User: The target is a DUF1801 domain-containing protein from an unclassified Anderseniella.

Target sequence: MKLQAISNQAFRDRKVRQVFDSFDEPVRERLLQLREMILDEAARNPEIGELQETLKWGQPSYLPVKPRIGTTIRLDRHSTDAGKIGFYFNCNSSLADDYQQFYPGVFEYEGRRAILIGVDGPVPEQALRHCIALALTYHLNKKR

Starting nanobody, numbered sequentially: EVQLVESGGGLVQAGGSLRLSCVASGITISSRIMAWYRQPPGNERDWVATISRGSTYYADSVKGRFTVSRDNAKNTLYLQMNSLEPEDTATYYCWDAKSKIWGQGTLVTVSS

Predicted starting complex, target first:
């Protein structure tokens, strides 16, 4: 674990930090890993711009501050499977279809609203980073 | 009538390099999300690399060895493959996300 990653994990919203702190391990560690990917992807893509990190229905949620750029990503433990966490996205969007078309056989899904990620084992990080970018630029991509 | 035509495949020894080309017609590729996939003999199609306007993404098995790029003047997508391994043997396909069109593929065989 690198000191650089710790410094990039600063929370601006105390209530969001409290939600992350409330998770048991290994769920907490995996969710923080996903949070870092989301923040990193926005930081390196000027089309995304600044993100708002807040709670929606008690879940850490991420959306570009500028309107009409992307759609909300939400992170949470899975409600019934302790071995999984959820990367949640807008079920009324085309994202579920887009993800499956870009990355056939790479992810496990729950309906049209979540990629399910194991609390243990490897994460297909590069594919997931692109899925983050697709969600956070969703409206931009629809316009072109 | 989008068309994608791959070329540059062939037989190469392990450790070698190849560059694949995907020439596009019916679209302008400069800002599109495009990808390379591969299908090893007798197996399912696997994702290899994606290029988007601001970023590139790579499957873990090829990251550091493969580079996706494009030449907008030639309307061509490239896949530079270095340090090739026998496990890279596959038919390689170019794909355009918006049109959902695939190329016909180019065979890469890596011998030990």
């Amino acid at each position: 674990m690198k000191l650089q990653a710790i410094s990039n994990q600063a929370f601006r919203d105390r209530k969001v930090r409290q939600v992350f702190d409330s998770f048991d391990e290994p769920v907490r560690e995996r969710l923080l890993q996903l949070r870092e990917m989301i923040l990193d992807e926005a930081a390196r893509n000027p089309e995304i711009g600044e993100l708002q990190e807040t709670l929606k229905w008690g879940q850490p949620s991420y959306l570009p501050v500028k309107p009409r750029i992307g759609t909300t990503i939400r992170l949470d433990r899975h409600s019934t499977d302790a071995g999984k966490i959820g990367f949640y996205f807008n079920c009324n969007s085309s994202l579920a279809d887009d993800y499956q078309q870009f990355y056939p056989g790479v992810f496990e899904y729950e309906g049209r609203r979540a990629i399910l990620i194991g609390v243990d084992g490897p994460v297909p990080e590069q594919a997931l980073r692109h899925c983050i970018a697709l969600a956070l630029t969703y409206h931009l991509n629809k316009k072109r | 009538e989008v068309q994608l035509v791959e070329s540059g495949g062939g037989l190469v020894q392990a450790g070698g390099s190849l560059r694949l080309s995907c020439v596009a017609s019916g679209i302008t590729i400069s800002s599109r999300i495009m990808a390379w996939y591969r299908q090893p003999p007798g197996n399912e199609r696997d994702w290899v690399a994606t290029i988007s306007r601001g970023s590139t993404y790579y499957a873990d098995s090829v990251k550091g060895r493969f580079t996706v790029s494009r030449d907008n003047a030639k309307n061509t997508l490239y896949l530079q493959m270095n340090s090739l391994e026998p496990e890279d043997t596959a038919t390689y396909y170019c794909w355009d996300a918006k049109s959902k069109i695939w190329g016909q593929g180019t065979l890469v065989t890596v011998s030990s």

Model: The structures and binding effects discussed here, however plausible, are computed predictions and not measurements.

User: Is the mutant with Ser55Ala and Tyr57Ile, both in CDR2, worse at binding than the starting nanobody?

Model: Yes, it is predicted to be far worse, with no reliable placement on the target. Ser55 only grazes target Arg44, but Tyr57 hydrogen-bonds to target Glu41 and lies against Arg129 and His130, all on helices. Isoleucine has neither the ring nor the hydroxyl, so it is the likelier cause.

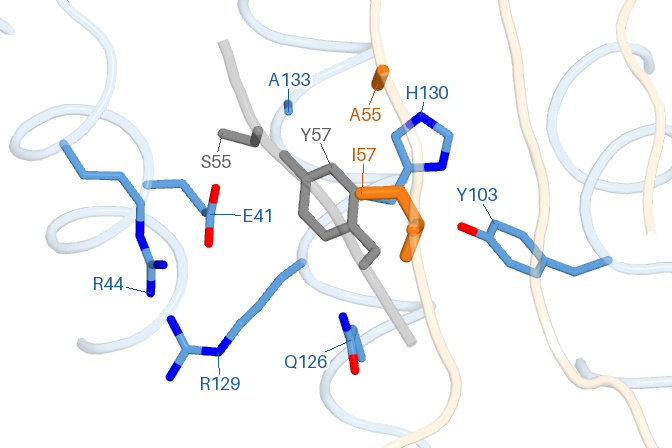
Tyr57Ile and Ser55Ala near target Glu41, Arg44, Arg129 and His130, with old side chains gray, new ones orange and target residues blue. The close-ups each come from a single predicted structure, whose polar contacts are dashed; the text goes by what most predictions agree on, which may be fewer bonds.

User: Any binding benefit from Ser55Gln with Ala97Asp?

Model: Yes, a predicted benefit. The longer Gln55 hydrogen-bonds to the backbone of target Arg44 and touches Asn45, while the binder's Tyr57 now also packs against Glu41. In CDR3, Asp97 rests on target Phe102 as alanine did. Either mutation could be responsible, and this mutant becomes the parent sequence.

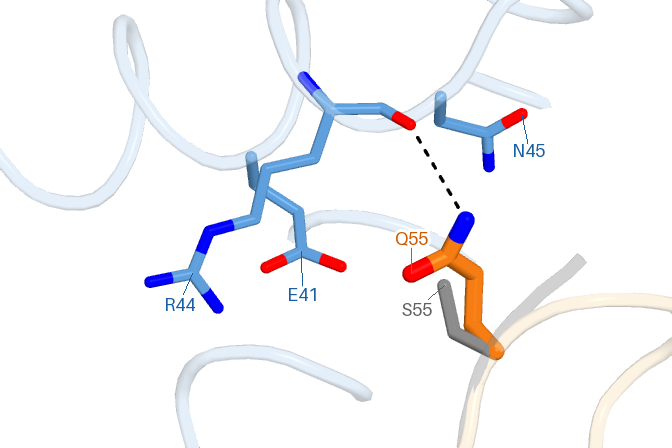
Ser55Gln with target Glu41, Arg44 and Asn45.

User: If Ser52Asp and Tyr57His were made in CDR2, would binding suffer?

Model: Yes, predicted binding suffers badly, and no dependable complex emerges. Ser52 only brushes target His130. Histidine keeps a ring at 57, but is probably too short to reach Glu41 as tyrosine does.

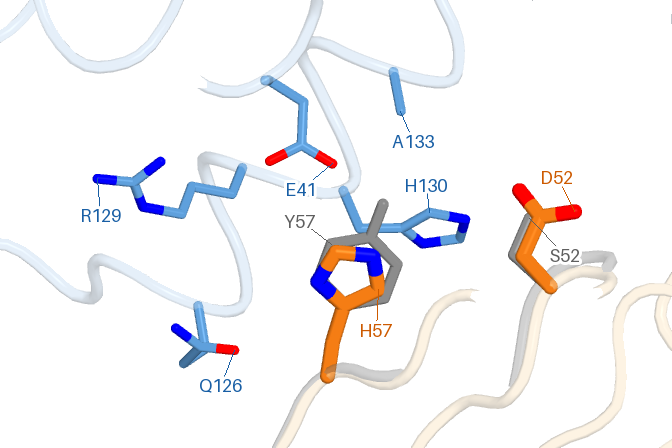
Tyr57His and Ser52Asp laid onto the parent's pose, near target Glu41, Arg129 and His130.

User: Do Thr50Gly and Arg53Glu, also in CDR2, cost us anything?

Model: Yes, a great deal of predicted binding, and the binder's position becomes uncertain. Glycine removes the side chain that rests on target His130. Arg53 forms a salt bridge with target Glu47, hydrogen-bonds to Asn141 and lies against Arg144 despite their shared charge. Glutamate there could be repelled by Glu47.

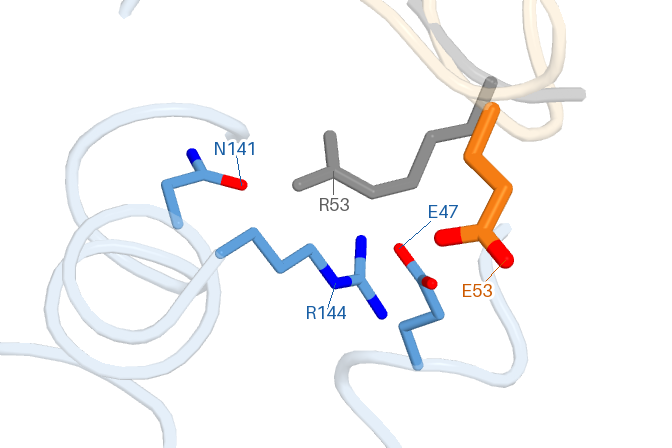
Arg53Glu laid onto the parent's pose, with target Glu47, Asn141 and Arg144.

User: Does Arg53Gln with Tyr57Gln make this a better binder?

Model: No, a far worse one in the predictions, with no convincing pose. Glutamine can hydrogen-bond, but it lacks Arg53's charge for target Glu47 and Tyr57's broad face for Arg129 and His130. Polarity alone seems insufficient for at least one of these positions.

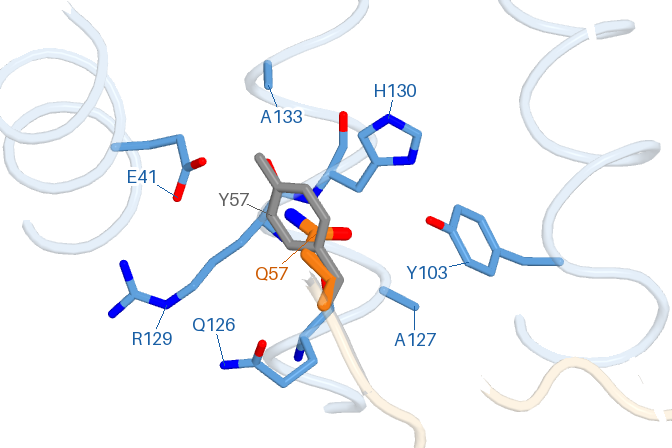
Tyr57Gln laid onto the parent's pose, near target Glu41, Arg129 and His130.

User: Is the Arg53Phe, Tyr57Val mutant worse than the parent sequence?

Model: Yes, it is predicted to be much worse and has no clear docking position. These hydrophobic side chains cannot reproduce the bonds to target Glu47, Asn141 and Glu41, which may make them a poor match for this charged, polar surface.

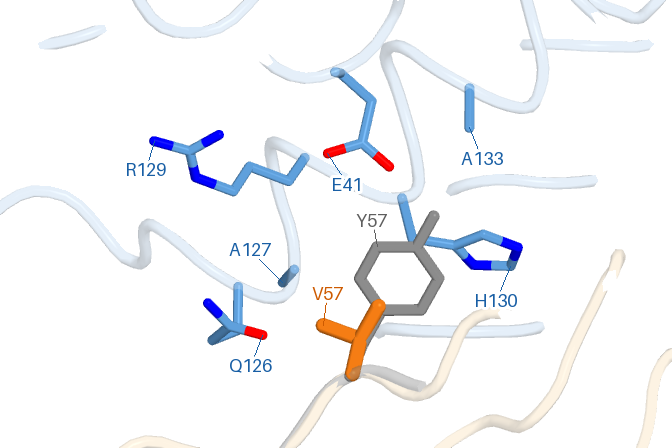
Tyr57Val laid onto the parent's pose, near target Glu41, Arg129 and His130.

User: Any benefit from Ile33Glu with Tyr57Asn?

Model: None. The pair is a large predicted liability, leaving the complex poorly defined. Ile33, in CDR1, packs against target Phe102, and glutamate would put a charge into that nonpolar contact. Asparagine at 57 is probably too small to span Glu41, Arg129 and His130.

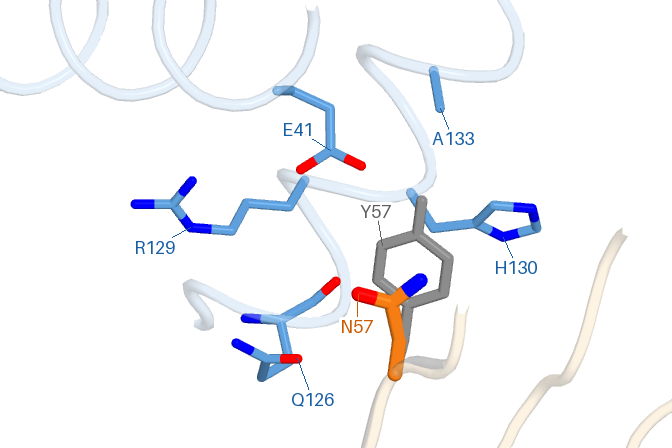
Tyr57Asn laid onto the parent's pose, near target Glu41, Arg129 and His130.

User: Would binding suffer with Ile33Phe and Thr50Met?

Model: Yes, severely in the predictions, with no trustworthy pose even though Tyr57 stays. Ile33 and Thr50 are compact, branched residues resting on target Phe102 and His130, respectively. Their larger replacements may crowd the interface, though either could be the problem.

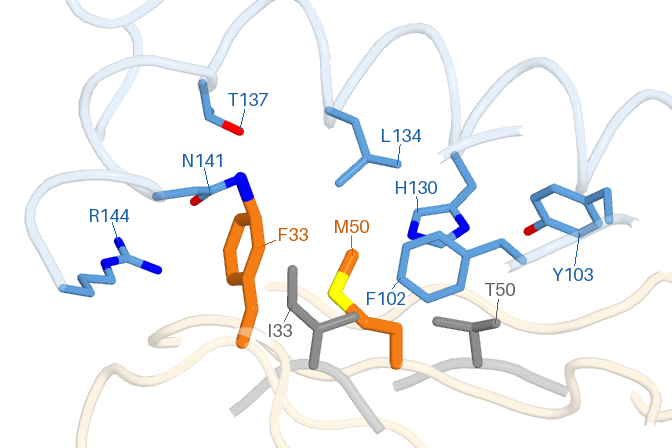
Ile33Phe and Thr50Met near target Phe102, Tyr103 and His130.

User: Do Ser52Ala and Lys98Pro cost us any binding?

Model: Yes, the predicted loss is large, and the binder finds no settled position. Ser52 gives up only a marginal touch on target His130. Lys98, in CDR3, packs against target Arg144 and hydrogen-bonds to its backbone. Proline is shorter and restricts the binder's backbone, so it may distort the loop.

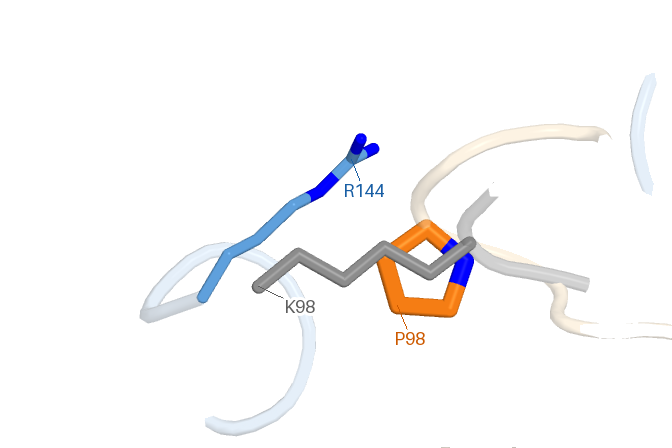
Lys98Pro with target Arg144.

User: Does Ile33Met with Tyr57His improve the binder?

Model: No, it is predicted to be far worse, again without a reliable pose. Methionine stays nonpolar but may fit target Phe102 less snugly than isoleucine. His57 has now appeared in two poor mutants with different partners, which points toward the loss of tyrosine's contacts with Glu41, Arg129 and His130.

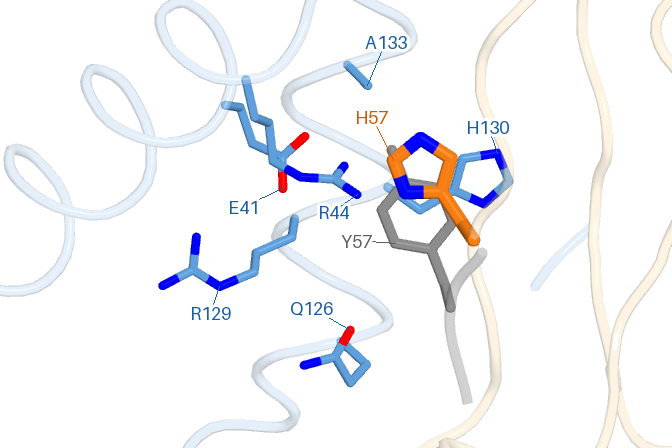
Tyr57His near target Glu41, Arg129 and His130.

User: Is the Asp97Glu, Lys98Asp mutant worse than the parent sequence?

Model: Yes, it is predicted to be worse. Glu97 still touches target Phe102, but sits near the target's own Asp98, where like charges may repel. The aspartate at binder position 98 makes no lasting contact, giving up both the packing and the backbone hydrogen bond with target Arg144.

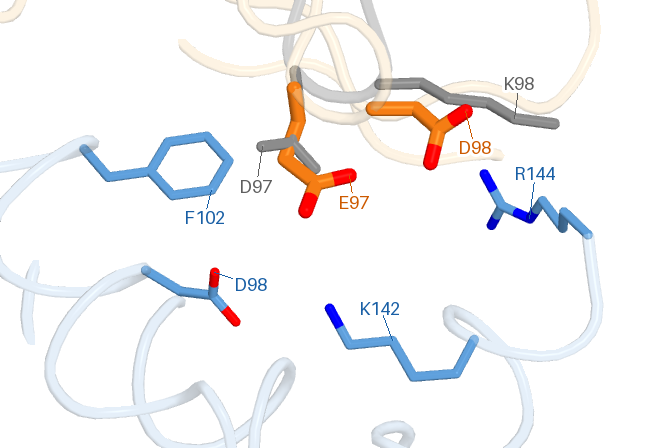
Asp97Glu and Lys98Asp with target Asp98, Phe102, Lys142 and Arg144.

User: Any binding benefit from Thr50Val with Gln55Ser?

Model: Yes, a large predicted benefit. Valine has threonine's shape with a methyl in place of the hydroxyl, and it adds packing on target Phe102 while keeping His130. The backbone of binder Tyr58 also gains a hydrogen bond to target Gln126. Restoring Ser55 gives up the bond to Arg44 and the contact with Asn45, so better nonpolar packing at 50 is the likelier explanation, though it is not isolated. This mutant is the new parent sequence.

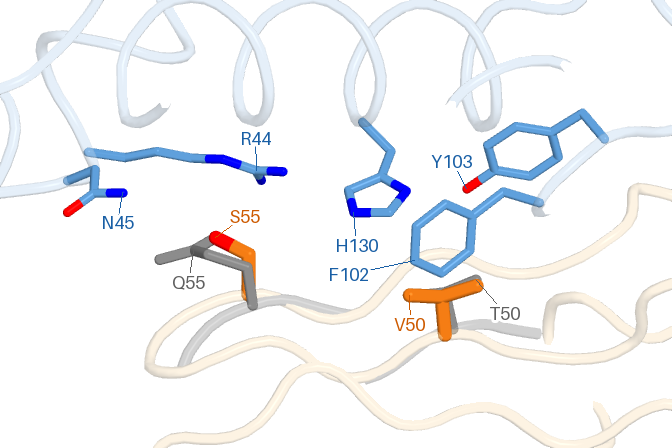
Thr50Val and Gln55Ser with target Arg44, Asn45, Phe102, Tyr103 and His130.

User: If Ser52Asp and Lys98Leu were made, would binding suffer?

Model: No, predicted binding actually improves. Ser52 has no steady contact in the parent, whereas Asp52 touches target His130 and hydrogen-bonds to it, a natural pairing of carboxylate and imidazole. Leu98 loses the backbone bond to target Arg144 but still packs against it, and binder Arg53 loses its salt bridge with Glu47, so neither bond seems essential. The earlier poor result with Asp52 may therefore reflect its partner, Tyr57His. Both mutations carry forward into the parent sequence.

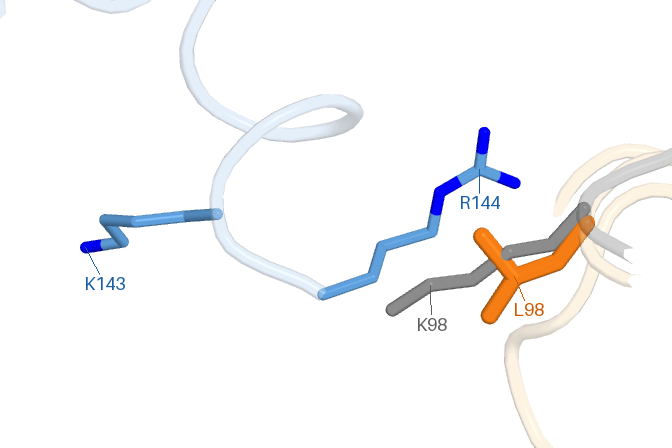
Lys98Leu with target Lys143 and Arg144.

User: Do Val50Thr and Asp97Ala cost us anything?

Model: Yes, predicted binding drops. In the parent, Val50 packs on target Phe102 and Tyr103, and Asp97 now forms a salt bridge with Arg144. Thr50 leaves Phe102, hydrogen-bonding to Tyr103 and touching His130 instead. Ala97 keeps Phe102 but cannot make the salt bridge, and binder Tyr37 loses its bond to the Gln101 backbone. Binder Arg53 regains Glu47 and Lys100 bonds to Gln101, but these gains apparently do not compensate.

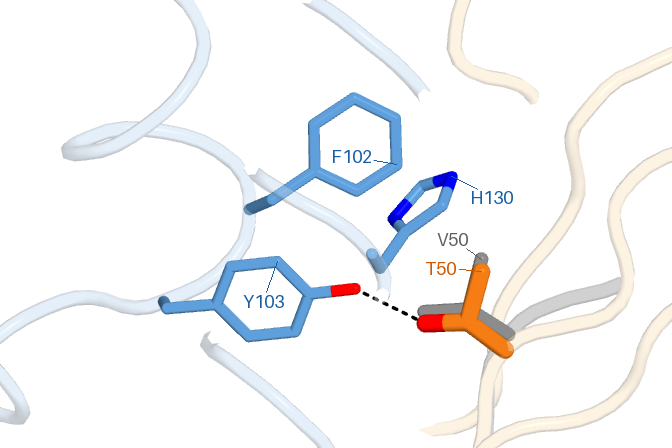
Val50Thr with target Phe102, Tyr103 and His130.

User: Does Tyr57Asn with Leu98Glu make this a better binder?

Model: No, a much worse one by prediction, with no credible complex. Tyrosine's contacts with target Glu41, Arg129 and His130 are again at stake. Glutamate might be expected to attract Arg144, but it replaces leucine's packing there, and any attraction fails to rescue this mutant.

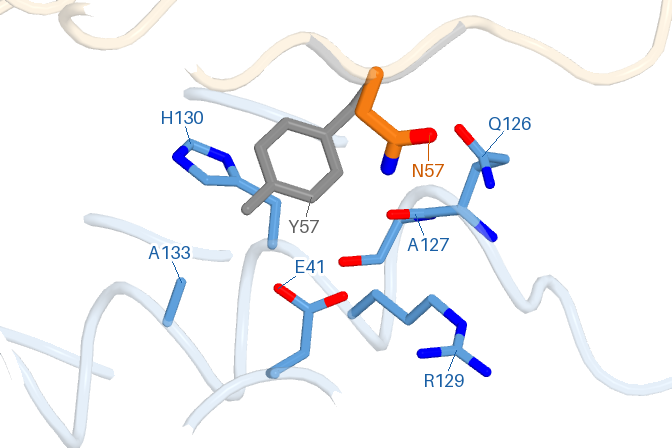
Tyr57Asn laid onto the parent's pose, near target Glu41, Arg129 and His130.

User: Is the Arg53Leu, Tyr57Leu mutant worse than the parent sequence?

Model: Yes, it is predicted to be far worse, and it docks differently. Leu53 touches target Arg113 and Leu57 touches Gln59, replacing the hydrogen bonds to Asn141 and Glu41 and the packing on Arg129 and His130. The original residues probably help fix the binder's position.

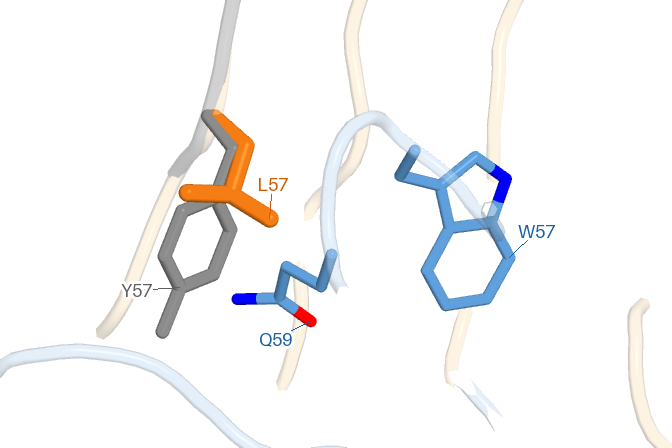
Tyr57Leu, with the parent binder laid onto the new pose, near target Trp57 and Gln59.

User: Which design is best overall?

Model: The one carrying Thr50Val, Ser52Asp, Ala97Asp and Lys98Leu. It is predicted to bind far better than the start, with a confidently modelled interface.

Its sequence: EVQLVESGGGLVQAGGSLRLSCVASGITISSRIMAWYRQPPGNERDWVAVIDRGSTYYADSVKGRFTVSRDNAKNTLYLQMNSLEPEDTATYYCWDDLSKIWGQGTLVTVSS

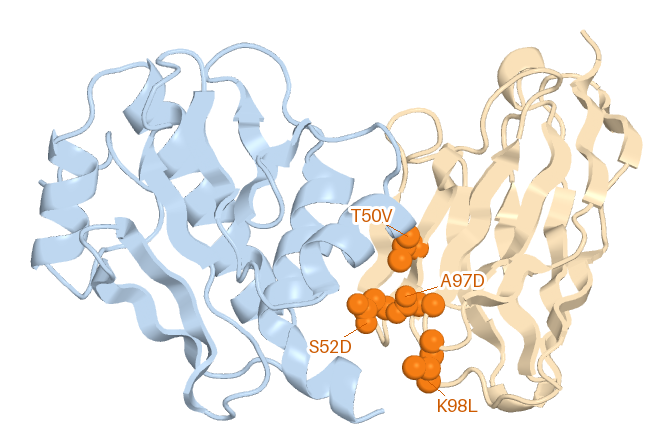
The whole final complex, with the target pale blue, the binder pale orange and side chains that differ from the start as orange spheres.

User: What does this target want from a binder?

Model: The predictions favor close packing around target Phe102, supplied by binder Ile33, Tyr37, Val50, Trp95 and Asp97, with compact nonpolar side chains at 33 and 50. Tyr37 also hydrogen-bonds to the target backbone there. Framework Trp47 covers target Tyr103, Gln126 and Ala127, while Lys63 and the Tyr58 backbone meet Gln126, though none of these was varied.

In CDR2, they favor tyrosine at 57 for target Glu41, Arg129 and His130, aspartate at 52 for His130, and arginine at 53 for Asn141. A small serine suffices at 55. In CDR3, they favor aspartate at 97 to pair with target Arg144 and leucine at 98 to pack against it.

They argue against replacing Ile33, Arg53 or Tyr57, against glycine or methionine at 50, against lengthening the acid at 97, and against proline or an acid at 98. Every mutant changes two positions, so these individual preferences remain inferences.